# Fitting a minibinder to a DUF1905 domain

A methionine sits in a loop of the target, a bacterial DUF1905 domain-containing protein, with two aspartates close by. Beside this acidic loop, strands present a mixture of nonpolar and polar side chains to a 65-residue minibinder. Everything said here about structure and binding comes from computed predictions, with nothing measured at the bench.

Target sequence: MKPYKGKQLLQKLEPRKGAYYYILVPAATVAKMPQQKRTRLLCTIDGKVGYRCGLNHMGDGDFFIIVSTKNLNAIGKKEGDIISFVLTIDENPLGVEMPEVLEALLTQDEDAMSAYNKLTDGKKRSLMYYIIRFKDVDKQVKAATDFLSGRVVPGKKS

Starting binder: MTRLELKKKAKEIAKEKGFLEEKNEPDFLYIKYNGYQITVNKTKEDGEIISLAFIIKKLTPKELN

At the outset, Arg3 and Lys7 in the binder's first helix pair with the target's Asp60 and Asp62, and Arg3 also lies against that methionine, Met58. The binder's three strands cover the neighbouring surface, including target Gln8, Tyr22, Leu24 and Ile82. Each trial alters the incumbent, the best design so far, and is judged against it.

## A53I

How does A53I alter the interaction between binder and target? The predicted interaction is greatly diminished. Ala53, in the binder's third strand, rests against target Leu24, and the isoleucine variant cannot be placed reliably. A branched side chain may simply need more room than there is. The starting design stays.

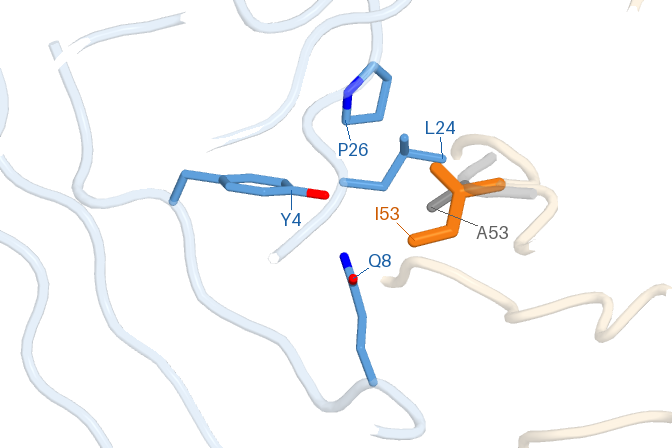
A53I beside target Tyr4, Gln8, Leu24 and Pro26, with the old side chain in gray, the new one in orange and target residues in blue. The close-ups each come from a single predicted structure, whose polar contacts are dashed; a bond that most other predictions lack is treated as absent in the text.

## Y30W and T43V

Would Y30W with T43V count as affinity maturation? Yes, predicted affinity rises, and both changes enter the incumbent. In the binder's first strand, Tyr30 only grazes target Leu9 and Ile82, whereas tryptophan settles against Leu9. In its second strand, Thr43 skims target Tyr4 and Lys5, whereas valine, with a methyl in place of the hydroxyl, sits against Tyr4.

Elsewhere, binder Leu4 meets target Asp60, and binder Glu45 moves its salt bridge from target Lys2 to Lys32, while binder Asp46 takes up Lys2. Closer nonpolar contact plausibly helps, but neither change can claim the gain alone.

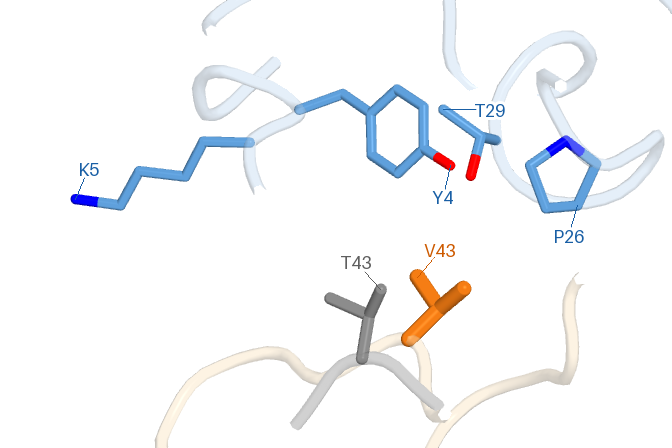
T43V with target Tyr4, Lys5, Pro26 and Thr29.

## F28V and I55A

If F28V and I55A go into the binder, is the complex more or less stable? It is predicted to be far less stable, and the pair is dropped. Phe28, in the first strand, leans on target Ile82, while Ile55, in the third, spans target Gln8, Gln11, Tyr22 and Leu24. With both shortened, no dependable arrangement emerges. Lost nonpolar bulk is a likely cause, though the blame cannot be divided.

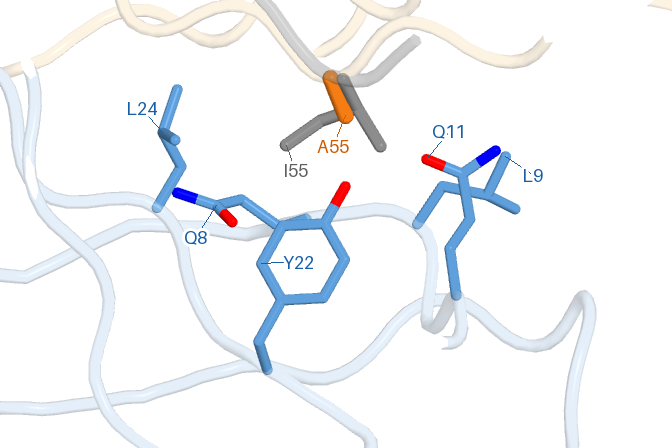
I55A among target Gln8, Leu9, Gln11, Tyr22 and Leu24.

## A53I alongside Trp30 and Val43

What does A53I do to the interaction now that the binder carries Trp30 and Val43? Again it sharply weakens the modelled interaction and is discarded. In this incumbent, Ala53 makes only faint contact with target Tyr4, Gln8, Leu24 and Pro26, yet isoleucine leaves the binder without a convincing placement. Light contact apparently need not mean spare room.

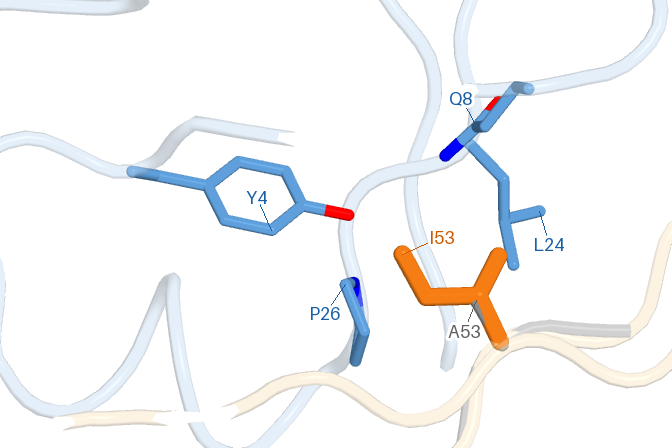
A53I laid onto the earlier design's pose, near target Tyr4, Gln8, Leu24 and Pro26.

## W30Y and Q37S

Do W30Y and Q37S together mature affinity? No, computed affinity stays about flat, and the incumbent holds. The restored tyrosine trades firm contact with target Leu9 for a light brush of Leu9 and Ile82. In the second strand, serine gives up the glancing contact of Gln37 with target Gln11. This hints that Val43 matters more than Trp30 in the earlier gain, although Q37S clouds the comparison.

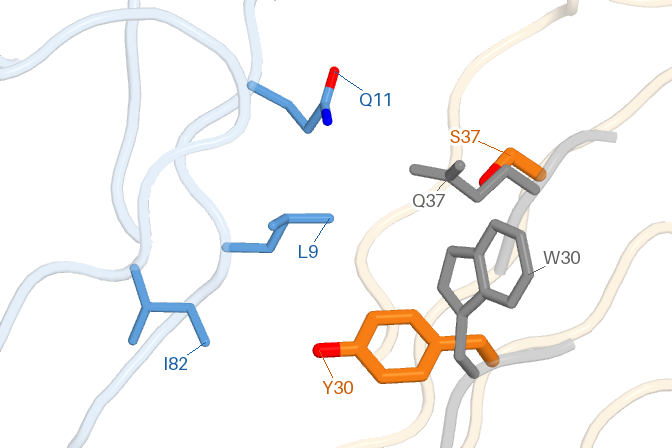
W30Y and Q37S with target Leu9, Gln11 and Ile82.

## D46W and F54I

Is the complex more or less stable with D46W and F54I? Much less stable, by prediction, so neither is kept. Asp46, in a binder loop, forms a salt bridge with target Lys2, and tryptophan lies against that lysine without answering its charge. Third-strand position 54 scarcely reaches target Leu24 with either side chain. Binder Ala53 gains contact with target Pro26, while binder Leu4 loses target Asp60. The cost could lie in the missing charge pair, a disturbed strand, or both.

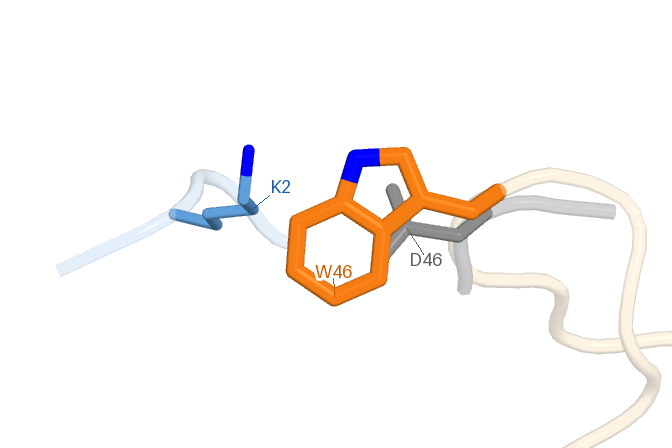
D46W next to target Lys2.

## F28K

How does the interaction respond to F28K? It is predicted to weaken greatly, and Phe28 stays. The ring lies against target Ile82, which lysine hardly reaches, and binder Ile55 also loses its hold on target Tyr22. A charged tip probably suits this nonpolar spot poorly.

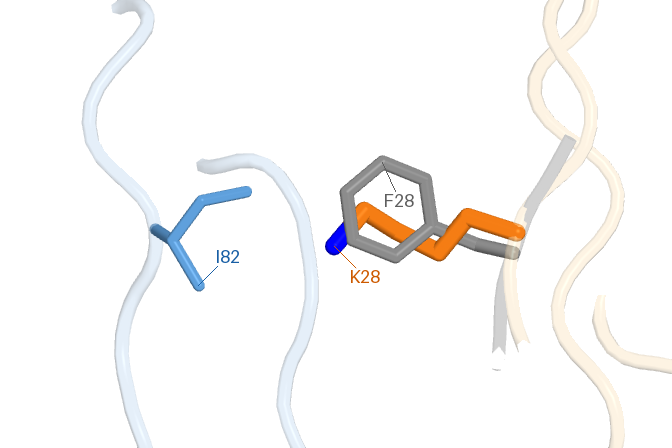
F28K next to target Ile82.

## L52Y

Is L52Y an affinity-maturing change? No, it severely erodes predicted affinity and is set aside. Leu52, in the third strand, has only marginal contact with target Pro26, yet the tyrosine variant finds no reliable position. So small a contact does not explain so large a loss.

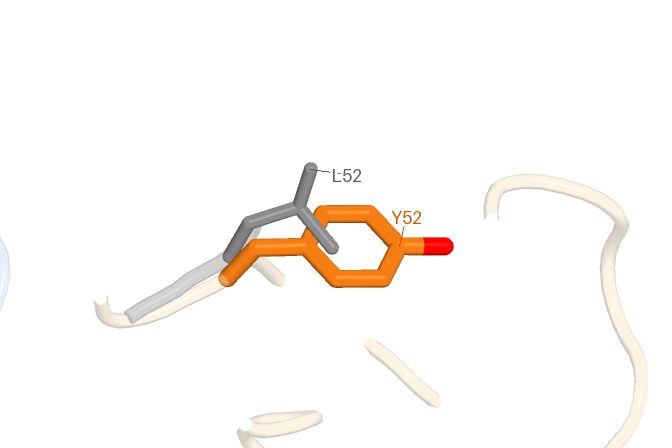
L52Y, with no target residue near enough to be drawn.

## I56L

With I56L in the binder, does the complex gain or lose stability? It loses a great deal in the prediction, so Ile56 remains. This third-strand residue just brushes target Tyr22, and with its isomer the binder's placement becomes uncertain. The contacts offer no explanation, though isoleucine's branching near the backbone generally favors strands and may matter here.

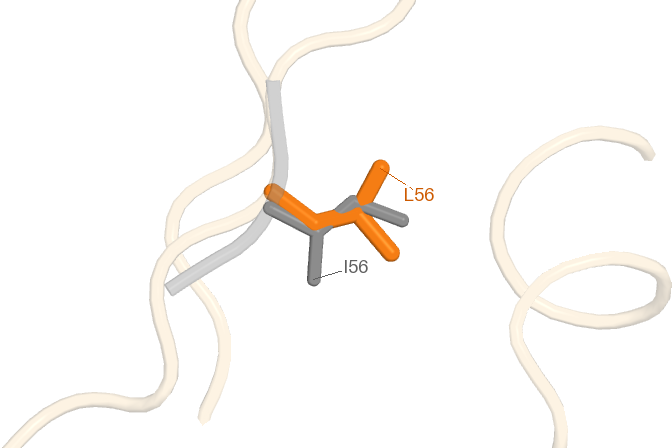
I56L, with no target residue within drawing distance.

## T39V

What effect does T39V have on the interaction? The modelled interaction is enhanced, and Val39 joins the incumbent. Thr39, in the second strand, sits against target Leu9, while valine touches it only lightly, so the contacts do not account for the gain. Perhaps valine steadies the strand, or spares a hydroxyl from nonpolar surroundings.

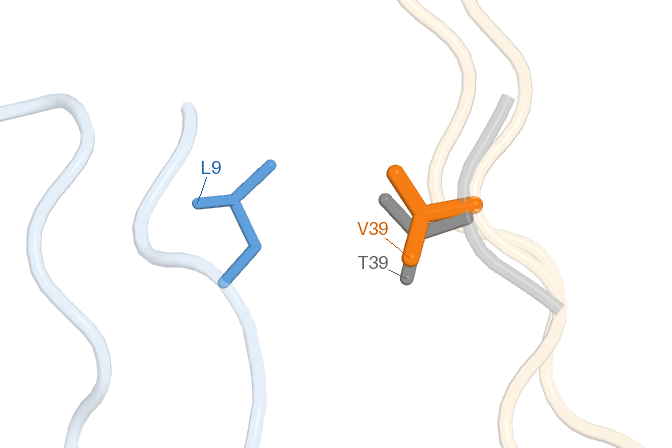
T39V beside target Leu9.

## L52R

Would L52R mature affinity? No, expected affinity falls steeply, and the incumbent stands. Leu52 again only skirts target Pro26, and arginine yields no trustworthy complex. Since two larger, more polar replacements fare alike, leucine may be supporting the binder's own structure.

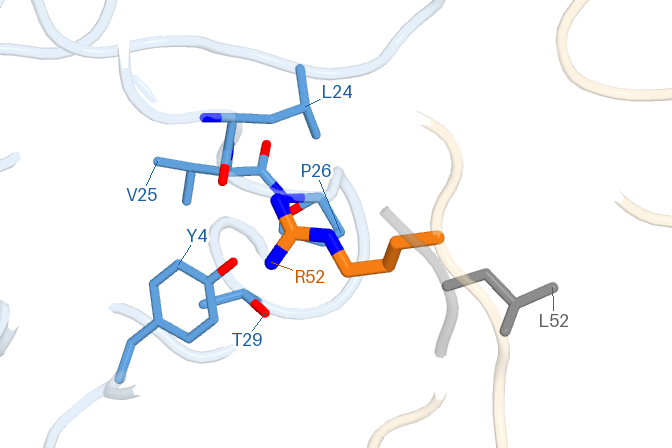
L52R laid onto the earlier design's pose, near target Tyr4, Leu24, Val25, Pro26 and Thr29.

## K7M

If the binder takes K7M, is the complex more or less stable? It is computed to be less stable, and the change is dropped. The binder's Lys7 lies along target Asp60, hydrogen-bonds to its backbone and forms salt bridges with Asp60 and Asp62. Methionine keeps only a faint touch on Asp62.

Binder Arg3 picks up a salt bridge to target Asp62 and binder Phe28 meets target Gln8, while binder Ala53 slips from target Leu24. These adjustments seem unable to replace a positive charge facing the acidic loop.

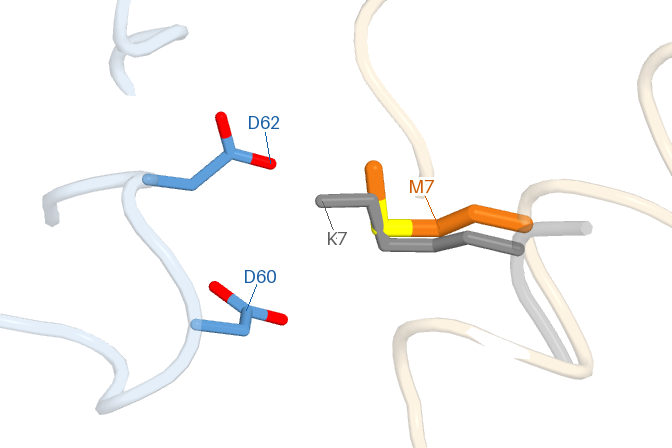
K7M facing target Asp60 and Asp62.

## N41Y

How does N41Y alter the interaction? It leaves the predicted interaction essentially unaltered, so Asn41 is retained. This second-strand asparagine hydrogen-bonds to the backbone of target Lys7. Tyrosine instead lies over target Lys7 and Gln8 and bonds to the backbone of Leu9, but binder Phe28 loses contact with target Lys7 and Ile82. The gains and losses appear to cancel.

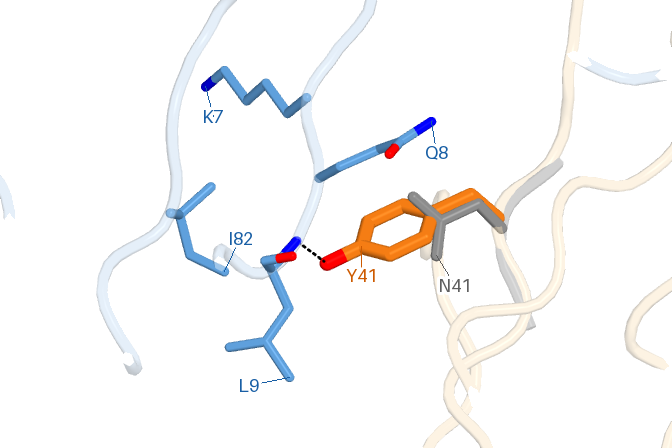
N41Y with target Lys7, Gln8, Leu9 and Ile82.

## R3E

Does R3E qualify as an affinity-maturing change? No, predicted affinity drops sharply, and Arg3 stays. The arginine rests on target Met58 and Asp60 and forms a salt bridge with the latter. With glutamate, no credible bound arrangement appears, plausibly because the acidic loop repels another negative charge.

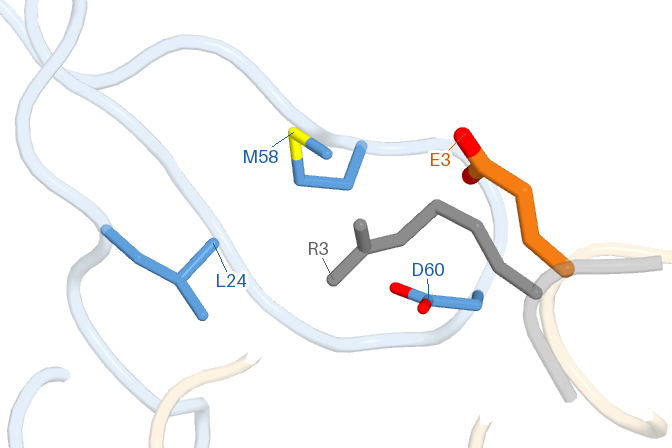
R3E near target Leu24, Met58 and Asp60.

## A53M and F54L

Would A53M with F54L make the complex more or less stable? Far less stable, as modelled, and both are rejected. The binder's Ala53 sits against target Leu24, which Phe54 only grazes, and the variant cannot be positioned with confidence. Crowding at position 53 would agree with both isoleucine trials, but F54L may contribute.

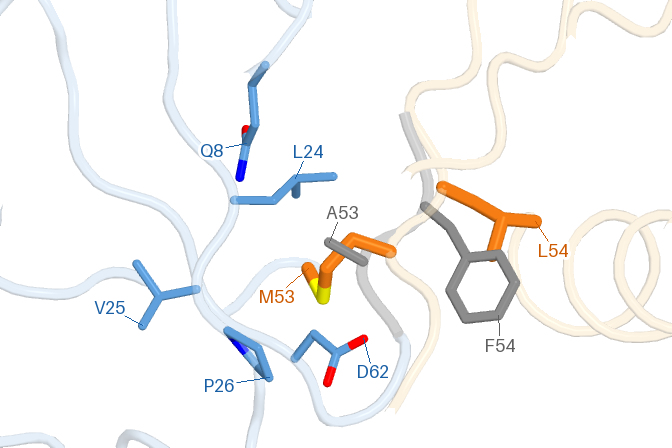
A53M and F54L with target Gln8, Leu24, Val25, Pro26 and Asp62.

## F28M

What does F28M do to the interaction? It enhances the predicted interaction, and Met28 is carried forward. Phe28 contacts target Lys7 and Ile82, and methionine keeps both while adding Gln8, although binder Asn41 loses its hydrogen bond to the backbone of target Lys7. A flexible, nonpolar chain may follow this surface better than a rigid ring, offering reach without lysine's charge.

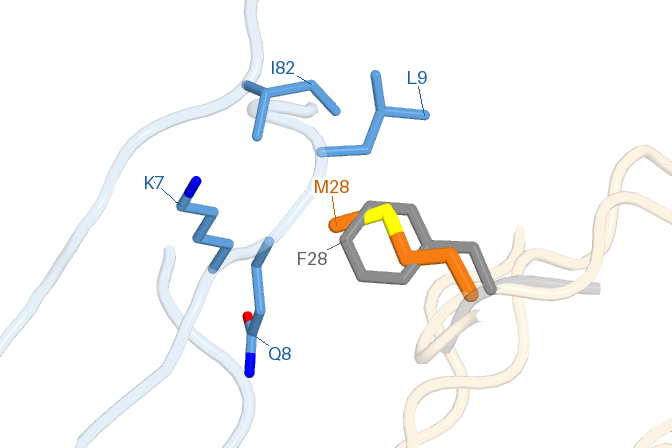
F28M among target Lys7, Gln8, Leu9 and Ile82.

## F28M, Y30W, T39V and T43V together

The best design carries these four changes. It is predicted to bind far better than the starting design, with a confidently modelled interface.

Final binder: MTRLELKKKAKEIAKEKGFLEEKNEPDMLWIKYNGYQIVVNKVKEDGEIISLAFIIKKLTPKELN

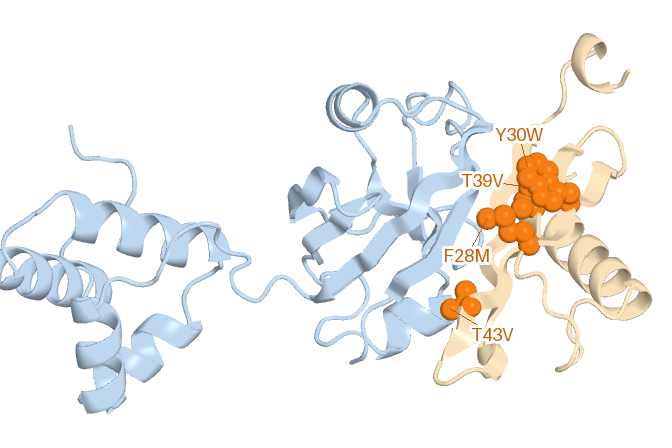
The whole final complex, with the target in pale blue, the binder in pale orange and the side chains changed by F28M, Y30W, T39V and T43V as orange spheres.

What, then, does this target want? At its acidic loop, the predictions favor positive side chains at binder positions 3 and 7, with Leu4 alongside. The charges run the other way where binder Glu45 and Asp46 pair with target Lys32 and Lys2, although neither pairing is tested alone.

Across the strands, they favor nonpolar side chains of fitting size: flexible Met28 against target Lys7, Gln8 and Ile82, Val39 near target Leu9, and small Ala53 against target Leu24. Val43 on target Tyr4 and Ile55 across target Gln8, Gln11, Tyr22 and Leu24 fit this picture, on the evidence of paired changes. Binder position 30 appears to accept tryptophan or tyrosine, and position 41 asparagine or tyrosine.

In the binder, the predictions argue against removing or reversing the positive charges at 3 and 7, putting lysine at 28, enlarging 53, or shortening 28 and 55 together. They also favor leaving Leu52 and Ile56 in place, however little of the target those residues touch.